Tuning a nanobody against ubiquitin conjugating enzyme E2 A

The target is ubiquitin conjugating enzyme E2 A: MSTPARRRLMRDFKRPEGTPFEDGTFKLTIEFTEEYPNKPPTVRFISKMFHPNVYADGSICLDILQNRWSPTYDVSSILTSIQSLLDEPNPNSPANSQAAQLYQENKREYEKRVSAIVEQSWRDC

The starting nanobody, numbered sequentially rather than by an antibody scheme, is: QVQLVESGGGLVQAGGSLRLSCAASGRSISSLTMGWYRQAPGKQRELVAAINSRGSTDYGDFVKGRFTISRGNAKNTVYLQMNSLSVEDTAVYYCAAEAIARLRGGIVIEISLIYWGQGTQVTVSS

All structures and binding outcomes here are computational predictions, and none has been measured.

What does L103→G + I114→L do in the binder's CDR3 loop? The pair is computed to be unfavorable, so the start remains the running best. L114 keeps isoleucine's backbone hydrogen bonds to target I30 and F32, while position 103 gives up only a glancing contact with target Q83. Added flexibility or altered side-chain shape may be responsible, but the mutations cannot be separated.

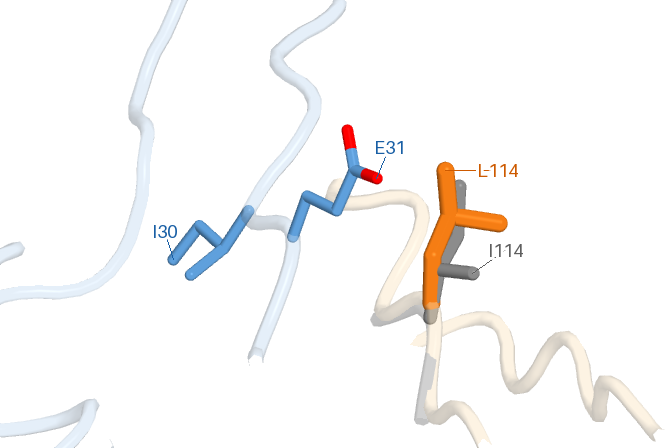
I114→L beside target I30 and E31, with the old side chain gray, the new one orange and target residues blue. Only one of the repeated predictions is pictured each time, with dashes for its possible hydrogen bonds; only those that persist from model to model count as bonds in the text.

How does S112→I fare? It is computed to be neutral and is not kept. Either residue lies against target T29 and bonds through its backbone to L28 and I30, a strand-to-strand pairing that needs no serine hydroxyl.

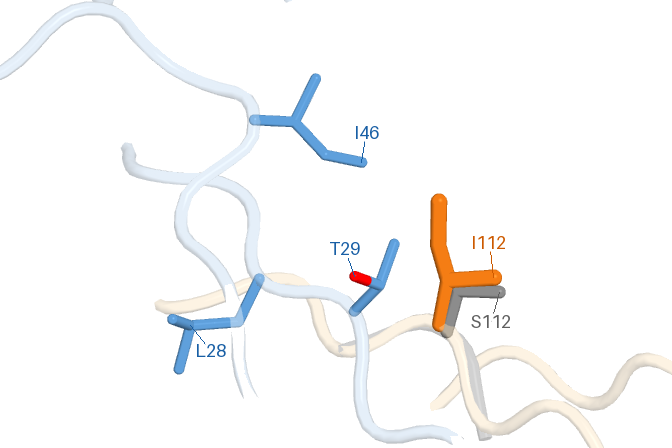
S112→I near target L28, T29 and I46.

What happens when E110→F trades a charge for an aromatic ring? Predicted stability is about the same, and glutamate stays. The ring adds contact with target T25 while the backbone bonds to F26 and L28 persist, so extra contact need not bring a benefit.

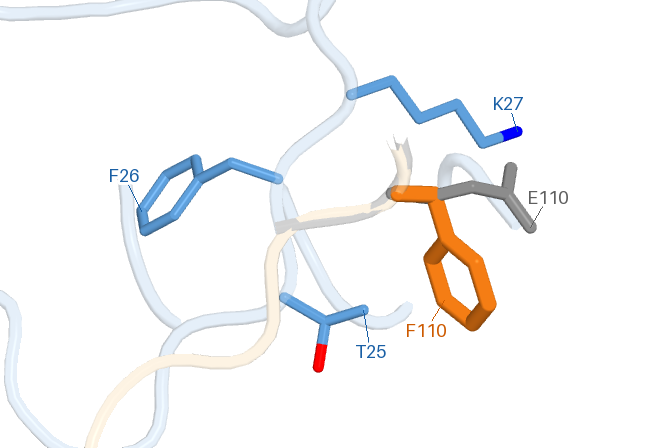
E110→F with target T25, F26 and K27.

Does G106→S + I114→Y help or hurt? This candidate is predicted to destabilize the complex greatly and is dropped. In the running best, the backbone of G106 bonds to target D23, and that of I114 to target I30 and F32. The variant cannot be placed reliably, leaving its contacts and each mutation's share unknown.

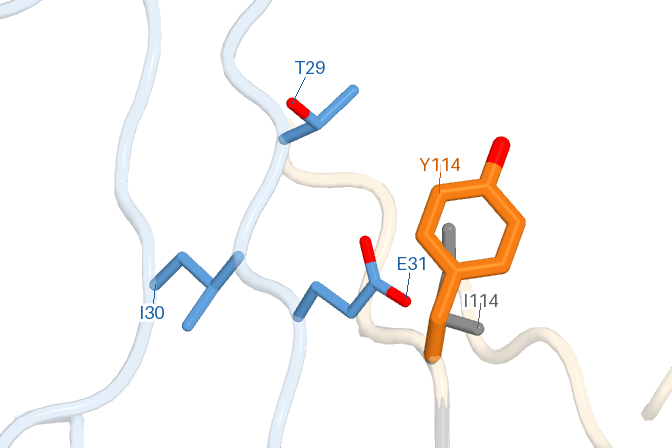
I114→Y beside target T29, I30 and E31.

What about introducing charges with V108→K + I114→E? Together they are computed to be neutral, and neither is carried forward. K108 preserves valine's contact with target T25, while E114 brings a negative charge close to target E31. An unchanged total could conceal opposing effects.

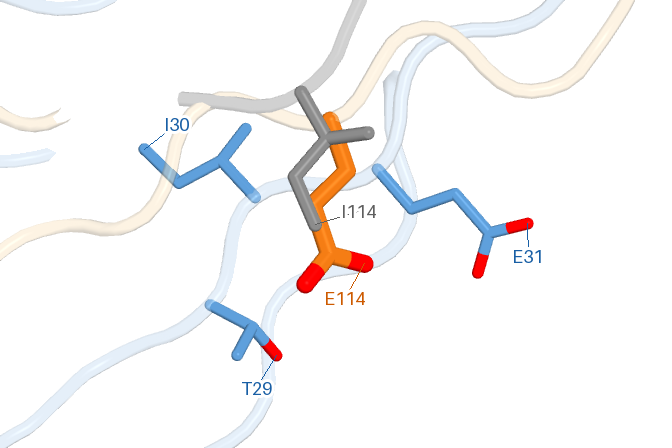
I114→E near target T29, I30 and E31.

Does removing one carbon with I109→V matter? It is computed to be unfavorable and is set aside. Isoleucine rests against target L28, whereas valine only grazes L28 and F26, and binder I107 also loses its contact with F26. This hydrophobic patch seems to need a longer reach.

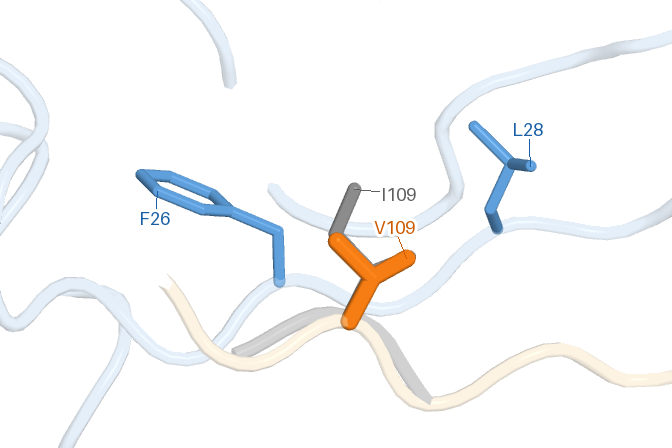
I109→V with target F26 and L28.

And what of I109→L, which rearranges the same atoms? Leucine is predicted to stabilize the complex, and this candidate becomes the running best. It meets target L28 as isoleucine does, while binder I111 loses contact there. The contacts alone do not explain the gain, though branching farther from the backbone may fit the patch better.

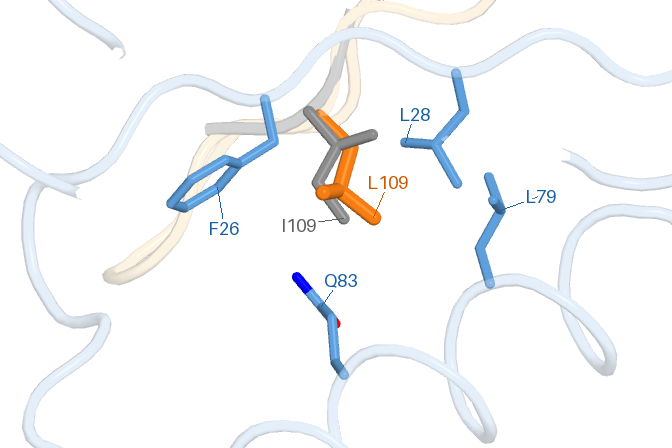
I109→L among target F26, L28, L79 and Q83.

Where does E110→L + L113→I leave the design? Predicted stability hardly moves, so the running best stands. L110 adds contact with target T25, while I113 retains target F32 and V75 but loses I30. The changes may offset each other, or each may matter little.

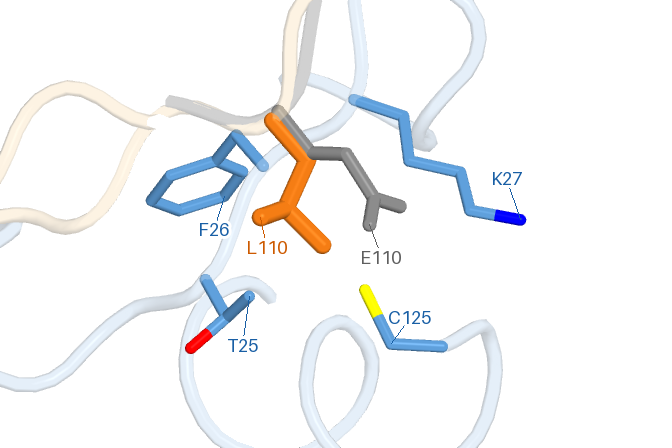
E110→L near target T25, F26, K27 and C125.

How does the complex respond to E110→D + I111→M? The pair is computed to be strongly unfavorable and is discarded. Beforehand, E110 pairs its backbone with target F26 and L28, and I111 nestles against target I30 and helix residue L79. No dependable binding arrangement emerges afterward. Aspartate's low preference for strands or the loss of isoleucine's branched shape could contribute.

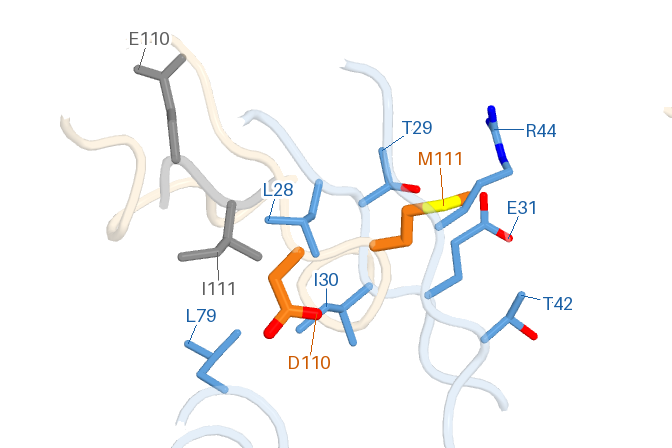
E110→D + I111→M laid onto the earlier design's pose, near target L28, T29, I30 and L79.

What follows from the single mutation I114→V? It is computed to be neutral, and isoleucine stays. Valine no longer reaches target T29 but keeps the contact with E31 and the backbone bonds to I30 and F32. Touching T29 from this position therefore seems dispensable.

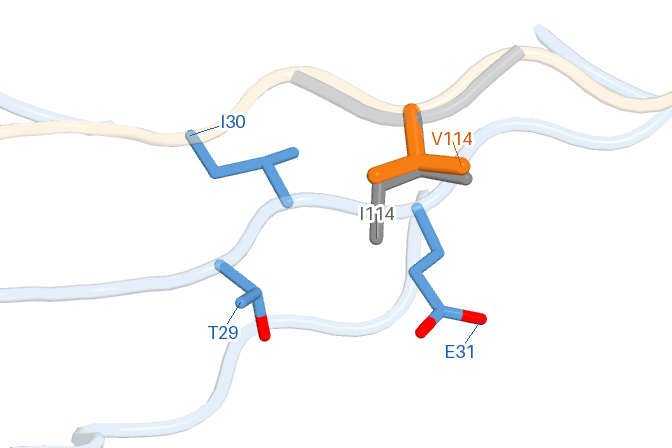
I114→V beside target T29, I30 and E31.

What if I114→G removes that side chain altogether? This is predicted to destabilize the complex and is not retained. The backbone bonds from this position to target I30 and F32 disappear, the binder shifts, and its L113 and W116 lose contacts with F32. Glycine's flexibility probably loosens the strand, showing how a side chain can support bonds it does not itself make.

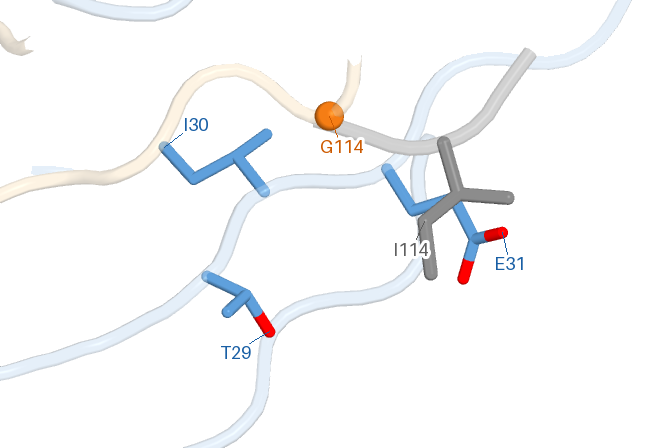
I114→G with target T29, I30 and E31.

Does a bulky ring, I114→W, behave differently? It too is computed to be unfavorable, leaving the running best in place. Tryptophan preserves the backbone bonds and the contacts with target T29 and E31, so these offer no explanation. The position may prefer the compact, beta-branched shape shared by isoleucine and valine.

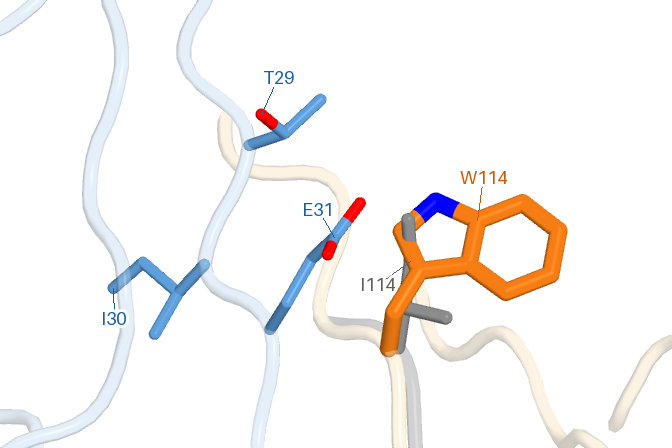
I114→W near target T29, I30 and E31.

What does G106→R bring? Arginine is computed to be favorable and joins L109 in the running best. It keeps glycine's backbone bond to target D23, lies against E22 and forms a salt bridge with helix residue D87. A long, positively charged side chain plausibly suits this acidic neighborhood.

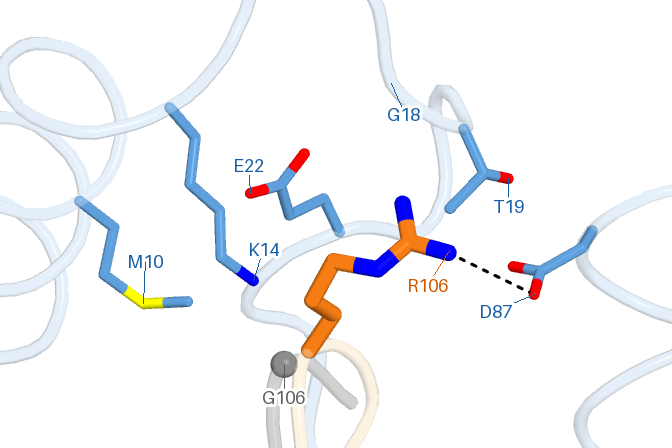
G106→R among target residues including T19, E22 and D87.

How does I114→E fare alone on this background? It is predicted to destabilize the complex severely and is rejected. Glutamate gives up contact with target T29 and sits near the like charge of E31, while binder W116 loses its hydrogen bonds to target E31 and F32. Repulsion is a likely cause. The earlier neutral result with V108→K could reflect compensation by lysine or the different background.

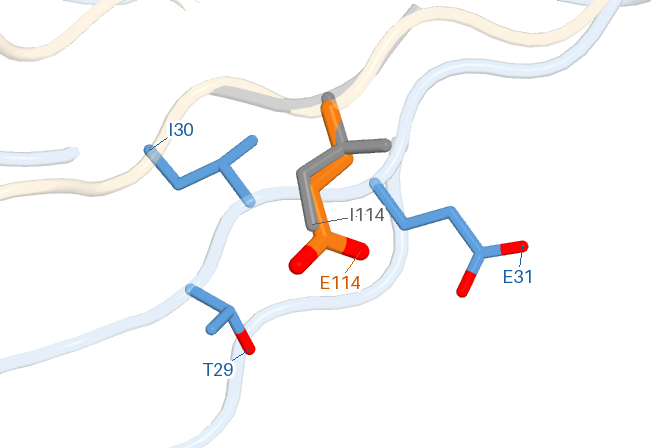
I114→E beside target T29, I30 and E31.

What is the effect of S112→G + L113→K? The candidate is computed to be highly unfavorable and goes no further. In the running best, S112 pairs with the target strand and L113 sits against hydrophobic target I30, F32 and V75. The variant has no trustworthy placement. A more flexible backbone or a charge in that nonpolar patch could each be costly.

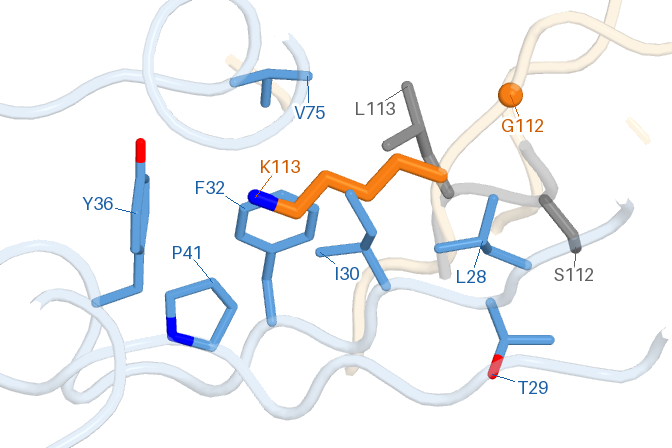
S112→G + L113→K laid onto the earlier design's pose, near target T29, I30, F32 and V75.

Which way does I107→V + I114→Y move the design? The pair is predicted to destabilize the complex, so both isoleucines stay. V107 still meets target F21, F26 and L86 but no longer T19, while Y114 keeps the existing contacts. Either shorter reach at 107 or ring bulk at 114 might account for the loss.

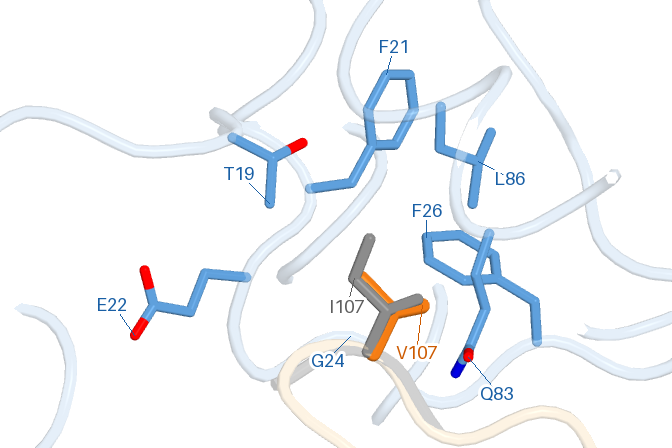
I107→V among target residues including T19, F21, F26 and L86.

What comes of A101→V + V108→K? This combination is predicted to stabilize the complex and becomes the running best. Neither residue at 101 makes lasting contact with the target. K108, like valine, bonds through its backbone to target G24 and F26 and rests on T25, so the contacts leave the gain unexplained. Lysine might complement the acidic target loop nearby, or V101 might shape CDR3, but neither can be credited alone.

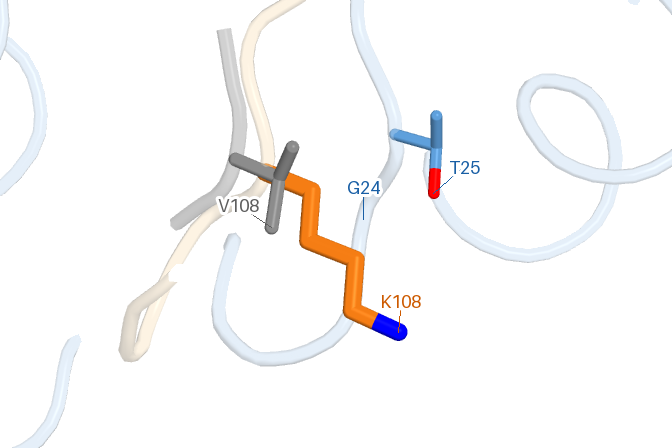
V108→K with target G24 and T25.

Does S112→N make a difference? It is computed to be neutral, and serine is retained. Asparagine loses contact with target T29 but keeps the backbone bonds to L28 and I30. As with isoleucine here, the pairing seems to matter more than the side chain.

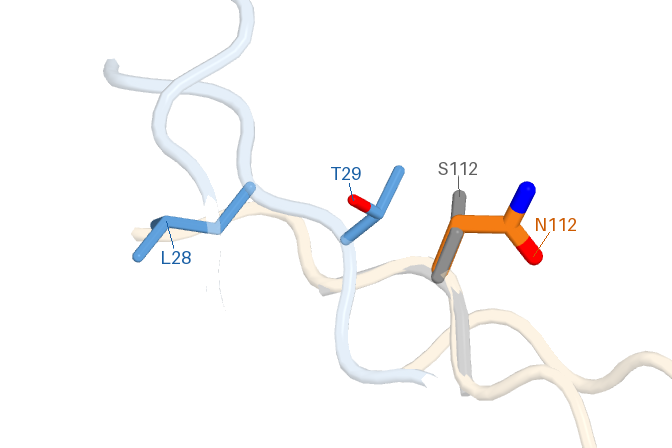
S112→N beside target L28 and T29.

The overall best design carries A101→V + G106→R + V108→K + I109→L and is predicted to form a far more stable complex than the start: QVQLVESGGGLVQAGGSLRLSCAASGRSISSLTMGWYRQAPGKQRELVAAINSRGSTDYGDFVKGRFTISRGNAKNTVYLQMNSLSVEDTAVYYCAAEAIVRLRGRIKLEISLIYWGQGTQVTVSS

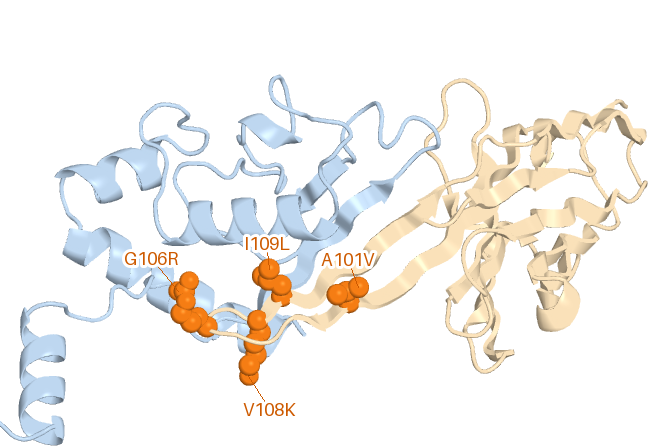
The whole final complex, with the target pale blue, the binder pale orange and side chains that differ from the start as orange spheres.

Against this target, the predictions favor a CDR3 that lies as an extra strand alongside target D23 to F32, with backbone hydrogen bonds from binder positions 106, 108, 110, 112 and 114, continued by framework W116. Between them, hydrophobic binder residues I107, L109, I111, L113 and Y115 cover a surface that includes target F21, F26, L28, I30, F32, V75 and L79. Leucine is preferred at 109, arginine at 106 beside target E22 and D87, and isoleucine or valine at 114. Lysine at 108 is favored together with V101, while 110 accepts phenylalanine and 112 accepts isoleucine or asparagine without gain.

The predictions argue against shortening binder residue 109 and against glycine, tryptophan or glutamate at 114, where a negative charge sits close to target E31. On the less specific evidence of paired mutations, they also discourage D110 with M111 and G112 with K113, which may disturb the strand or its hydrophobic face.